A nanobody against an archaeal pyridoxamine 5'-phosphate oxidase family protein

The nanobody covers a patch of helices and neighbouring loops on its target, a pyridoxamine 5'-phosphate oxidase family protein from a Candidatus Bathyarchaeota archaeon. All structures and binding effects here are computed, not measured.

Target sequence: MPLPKHVQDLFNDFSAVKVLATKTGDLLHVIPVGSMCAPDVNTIALASVFMRETHENLVRARETGEKVSTLVVKASPREMLFLGYQVRCKVKGFETSGPIYENISEALRGMGLKVNGVWILEPLEVYDQSPGPNVGKRIA

Starting nanobody: QVQLVESGGGLVQAEGSLRLSCLVSGDYSSFYTMGWYRQAPGKQREFVARIAIFGVLTYADSVRGRFTISKDNSKKTLYLQMGSLQPEDTAVYYCRLYSLSDYWGQGTQVTVSS

Backbone model:
Amino acid sequence: MPLPKHVQDLFNDFSAVKVLATKTGDLLHVIPVGSMCAPDVNTIALASVFMRETHENLVRARETGEKVSTLVVKASPREMLFLGYQVRCKVKGFETSGPIYENISEALRGMGLKVNGVWILEPLEVYDQSPGPNVGKRIA
Amino acid sequence: QVQLVESGGGLVQAEGSLRLSCLVSGDYSSFYTMGWYRQAPGKQREFVARIAIFGVLTYADSVRGRFTISKDNSKKTLYLQMGSLQPEDTAVYYCRLYSLSDYWGQGTQVTVSS
Repeated sequence: MPLPKHVQDLFNDFSAVKVLATKTGDLLHVIPVGSMCAPDVNTIALASVFMRETHENLVRARETGEKVSTLVVKASPREMLFLGYQVRCKVKGFETSGPIYENISEALRGMGLKVNGVWILEPLEVYDQSPGPNVGKRIA
Repeated sequence: QVQLVESGGGLVQAEGSLRLSCLVSGDYSSFYTMGWYRQAPGKQREFVARIAIFGVLTYADSVRGRFTISKDNSKKTLYLQMGSLQPEDTAVYYCRLYSLSDYWGQGTQVTVSS
């Protein structure tokens, strides 16, 4: 399911906060992932730099078909802007080469970070989670 | 099927300023890194500035503090604001997109007179 263009743009906005939720057994594991981005409307990508538990959860989710959830939010209270989108994904793969990996790795190397690889997620369902009358509505 | 078209070059006096633009036509994703390169007569093409995802900026030492790279994703346009220009900045300036294929523009001439 392709991301709406404005959702893709928000994932690629470095001022937006990105969050990944995975399962560890019966527990929810939720972390911020600053490297999360959308190279195209069919792809959400994130770097594995300091991941341990999240990495194991993503490996398992890829093997089992378990969905994972992402959230991108941008809040600018001075401007009364509150945007949030939830994207449920399947885990597609882990890349250590190719243009998505190279672009993310080069950017993070400029910040002094070594990237172990890039997780590739496929969007399945997109929900508007912005405060307001449309909260919780599926938009893709 | 991306095309890059530079504009904004010209003749400017030393210590002057100039803003270059690079319009992207075709499939554009703000995910991919873009940059500026330049080539002076008789010299090899050299890196000037690069803007990557997450807002990561890189400048060649020779332009740091004088040039500013930026982009406007809604207009599919990359910019290079050049200040404190010197004759040594005279070159053809090229826009680059670091995608699956490397895309280059045709270049725009910048000439800085003393």

Numbering runs sequentially along each chain. Every mutation is in the nanobody, and each variant is compared with the template, the best design so far.

Is binding predicted to survive Y28W+Y98H intact? No, it weakens. Y28 in CDR1 only grazes target K5, while Y98 in CDR3 makes a backbone hydrogen bond with target N103. The variant has no reliable pose, so the cause is unclear.

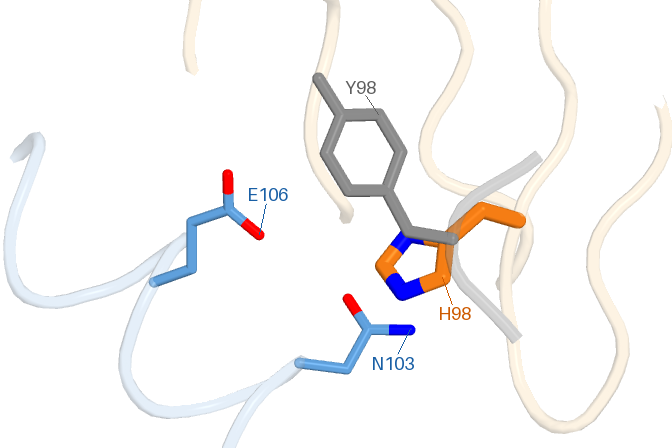
Y98H near target N103 and E106, with the old side chain gray, the new one orange and target residues blue. Each close-up shows one of several predicted models, with close polar atoms joined by dashes; a bond that most other predictions lack is treated as absent in the text.

Is modelled binding enhanced by S29L+F31N? No, it is greatly diminished, and the pose is uncertain. In CDR1, S29 hydrogen-bonds to the backbone of target P39, and F31 nestles against target C37, P39, I100, N103 and I104. Leucine lacks the hydroxyl, and asparagine probably suits that largely nonpolar site poorly.

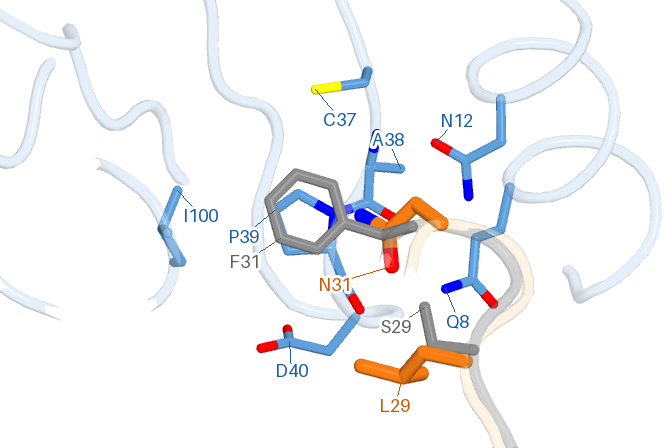
S29L+F31N, overlaid on the template's pose, near target N12, C37, P39 and I100.

Is S29Y+V56Y likely to strengthen binding? No, it probably weakens it. S29 loses its short polar side chain, and V56 in CDR2, which rests on target A107 and M111, becomes much bulkier. Crowding is plausible, but no dependable pose confirms it.

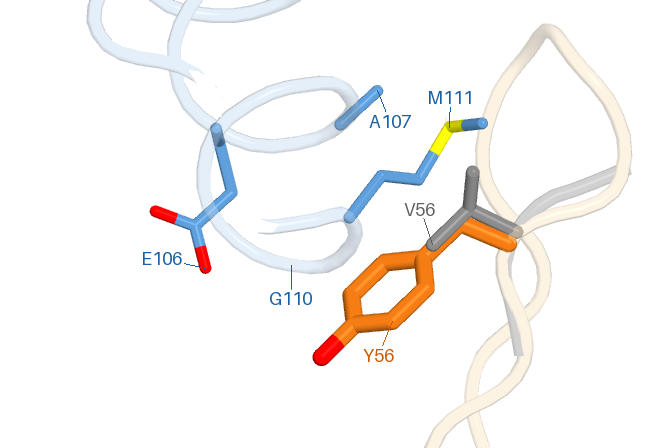
V56Y near target A107, G110 and M111.

Is the predicted effect of F31M+G55R on affinity positive, negative, or null? Strongly negative. Methionine keeps position 31 nonpolar but gives up the ring, while arginine adds bulk and charge where G55 of CDR2 brushes target F14. With the pose unresolved, either could be responsible.

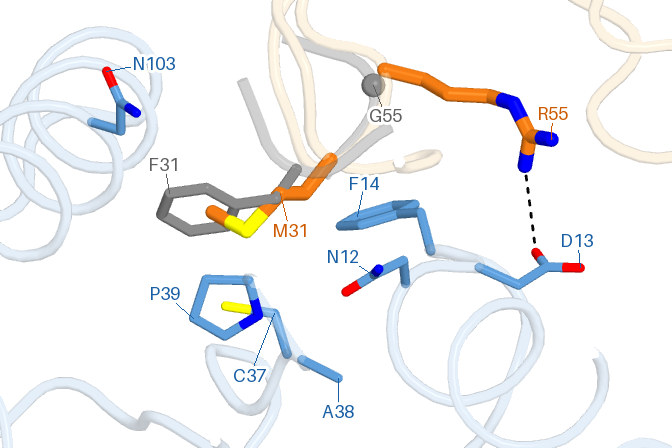
F31M+G55R near target F14, C37 and P39.

Is S29V+S30N a poorer binder than the template? Yes, a far poorer one in the prediction, with no settled pose. Valine cannot supply a side-chain hydrogen bond to target P39, and asparagine enlarges S30, which lightly touches target N12.

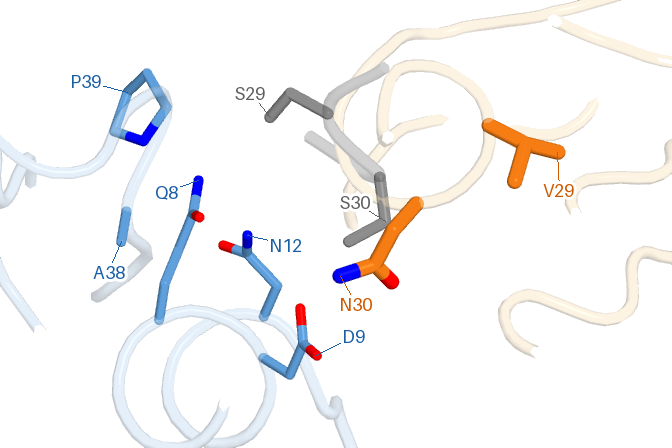
S29V+S30N, overlaid on the template's pose, near target D9, N12 and P39.

Would Y98S be expected to raise or lower binding? Raise it, most likely. Position 98 now only skims target N103, and nanobody T33 loses its backbone hydrogen bond to that residue. However, S30 gains hydrogen bonds to target D9 and N12, and nanobody I53 meets N103. Removing the large ring may let the loops settle differently. This variant becomes the template.

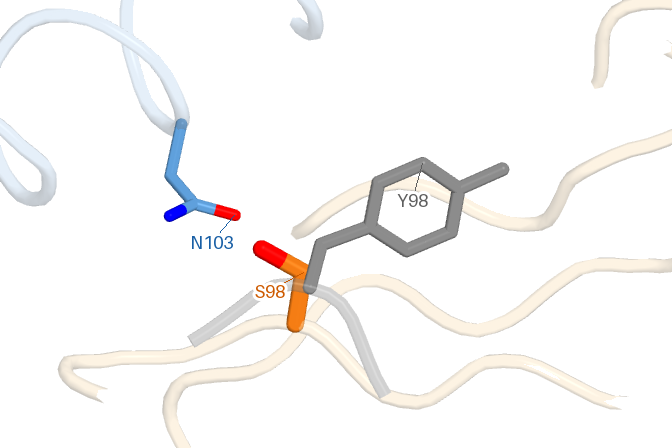
Y98S beside target N103.

Does predicted binding survive S30Y+S98L intact? No, it weakens sharply, leaving no credible pose. Tyrosine is probably too long to reproduce the hydrogen bonds from S30 to target D9 and N12, and leucine puts a nonpolar group beside target N103.

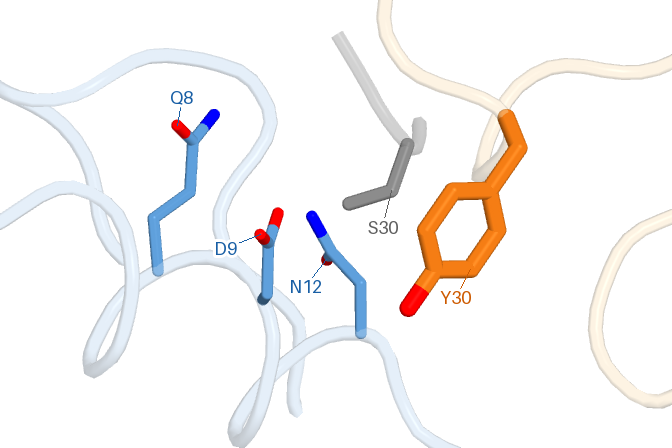
S30Y, overlaid on the template's pose, near target Q8, D9 and N12.

Does F31S enhance computed binding? No, it greatly diminishes it, and the nanobody cannot be placed with confidence. This lone mutation shows that F31 matters. Serine is presumably too small and polar to fill the space among target C37, P39, I100 and I104.

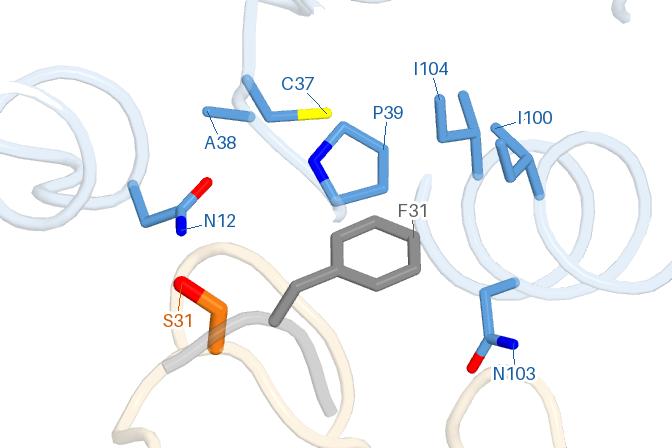
F31S, overlaid on the template's pose, near target C37, P39, I100 and I104.

Is T33V+A52M likely to strengthen binding? No, it probably weakens it severely. Valine matches threonine in shape but lacks a hydroxyl to hydrogen-bond with target N103. Methionine may crowd target A107, which A52 of CDR2 already touches. The doubtful pose cannot separate these explanations.

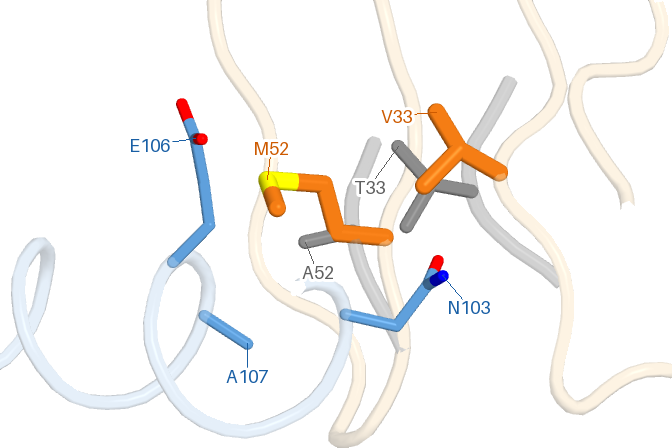
T33V+A52M near target N103, E106 and A107.

Is the modelled effect of F54I on affinity positive, negative, or null? Heavily negative, with no trustworthy pose. F54 in CDR2 lies against target F14, S35 and C37. Isoleucine is also hydrophobic, so the trouble may be its shape, which branches close to the backbone.

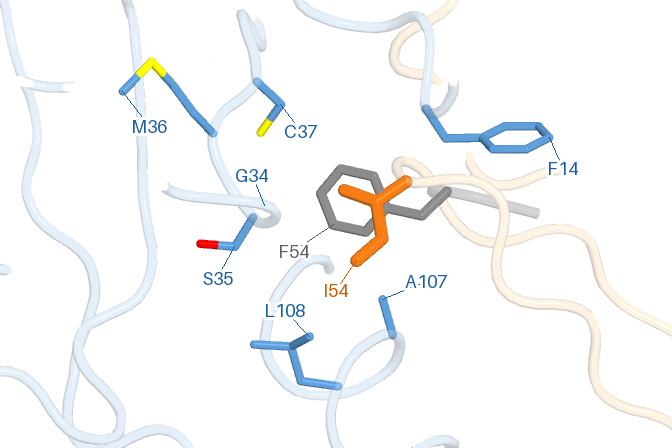
F54I near target F14, S35, C37 and L108.

Is F31L+V56Y predicted to bind more poorly than the template? Yes, far more poorly, and its placement is uncertain. Leucine offers less surface than F31 to the site around target P39, while tyrosine may overfill the spot where V56 meets target A107, G110 and M111.

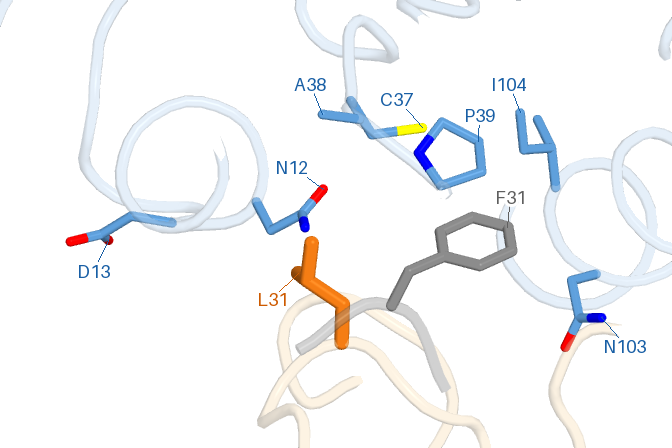
F31L, overlaid on the template's pose, near target C37, P39 and I104.

Would S30T+F54N be expected to raise or lower binding? Lower it, most likely by a lot. Threonine keeps a hydroxyl for target D9 and N12 but adds a methyl group, and asparagine gives up the nonpolar contact with target F14 and C37. No firm pose shows which matters more.

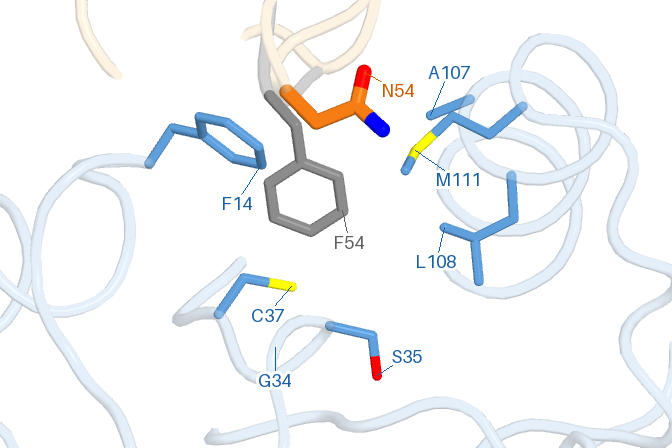
S30T+F54N, overlaid on the template's pose, showing position 54 near target F14, S35 and C37.

Does modelled binding survive F31W+A52P intact? Yes, and it improves greatly. W31 retains target C37, P39, I100 and N103 and adds N12 and A38, though it loses I104. P52 touches target A107 as alanine did. Elsewhere, nanobody I53 and V56 leave A107, and F54 leaves C37. The broader ring may fill its site better and proline may stiffen CDR2, but neither is tested alone. Both enter the template.

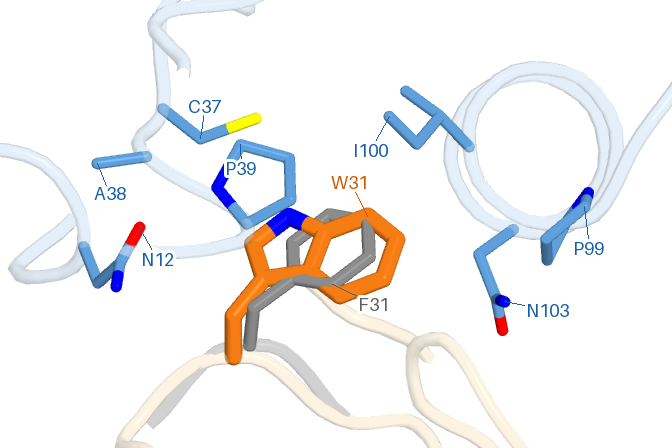
F31W among target N12, C37, A38, P39, I100 and N103.

Is predicted binding enhanced by T33N+F54L? Yes, enhanced. T33 hydrogen-bonds to target N103, whereas N33 bonds to both its side chain and its backbone. L54 keeps target F14 and S35 and exchanges A107, L108 and M111 for C37. Nanobody W31 also reaches target I104, and nanobody R96 forms a salt bridge with target E106. The added polar links may explain the gain, although the two mutations cannot be credited separately. Both are carried forward.

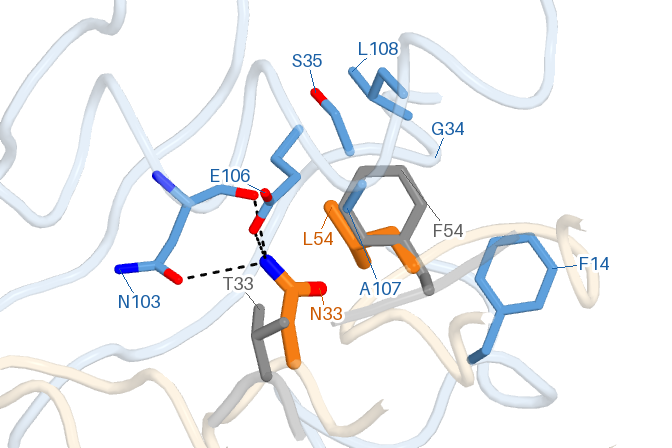
T33N+F54L near target F14, S35, N103 and E106.

Is S30H+P52S likely to strengthen binding? No, it probably weakens it substantially. H30 merely brushes target D9 and N12, without serine's hydrogen bonds. S52 still touches target A107, but W31 loses I104, and L54 trades F14 and C37 for A107. The lost bonds and a looser CDR2 could both contribute.

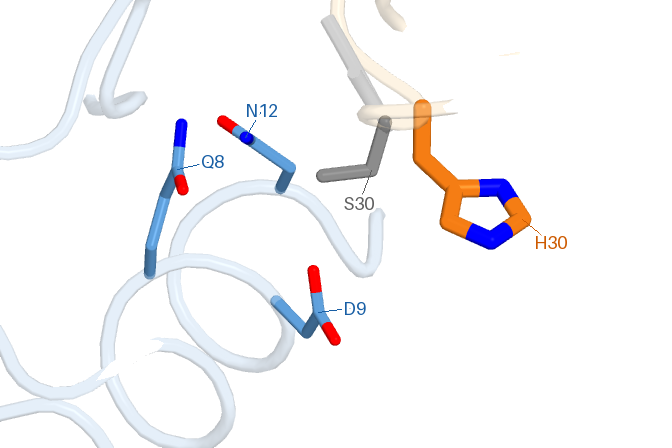
S30H near target Q8, D9 and N12.

Is the computed effect of L54M+S98N on affinity positive, negative, or null? Markedly negative. M54 keeps target F14, S35 and C37 and adds L108, while N98 hydrogen-bonds to target N103 just as S98 does in this template. The contacts do not explain the drop.

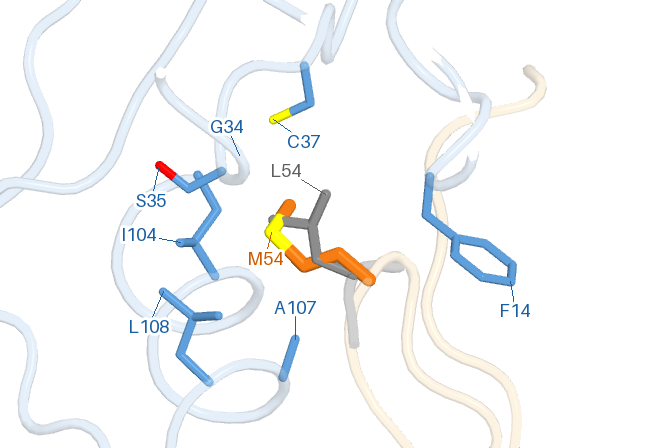
L54M near target F14, S35, C37 and L108.

The best design carries F31W+T33N+A52P+F54L+Y98S. It has a confidently modelled interface and is predicted to bind far better than the starting nanobody.

Final nanobody: QVQLVESGGGLVQAEGSLRLSCLVSGDYSSWYNMGWYRQAPGKQREFVARIPILGVLTYADSVRGRFTISKDNSKKTLYLQMGSLQPEDTAVYYCRLSSLSDYWGQGTQVTVSS

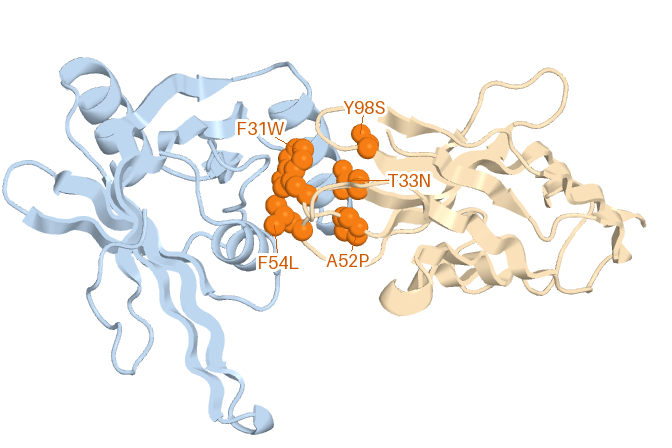
The final complex, with the target pale blue, the nanobody pale orange and the side chains that differ from the start as orange spheres.

For this target, the predictions favor a large aromatic side chain at nanobody position 31, spread over target C37, A38, P39, I100 and I104. They favor hydrogen bonds from a small S30 to target D9 and N12, and from N33, S98 and the backbone of S99 to target N103. Nanobody R50 and R96 supply positive charge for target E106, and L100 rests against target D40 and I100. In CDR2, a compact residue such as P52 suits target A107, and leucine or phenylalanine at 54 suits the patch around target F14 and S35.

The clearest things to avoid are serine at 31 and isoleucine at 54, each costly alone in the predictions. Other nonaromatic residues at 31, replacements of S29 or S30, methionine at 52 or 54, and tyrosine at 56 also look unfavorable, though that evidence comes only from paired mutations.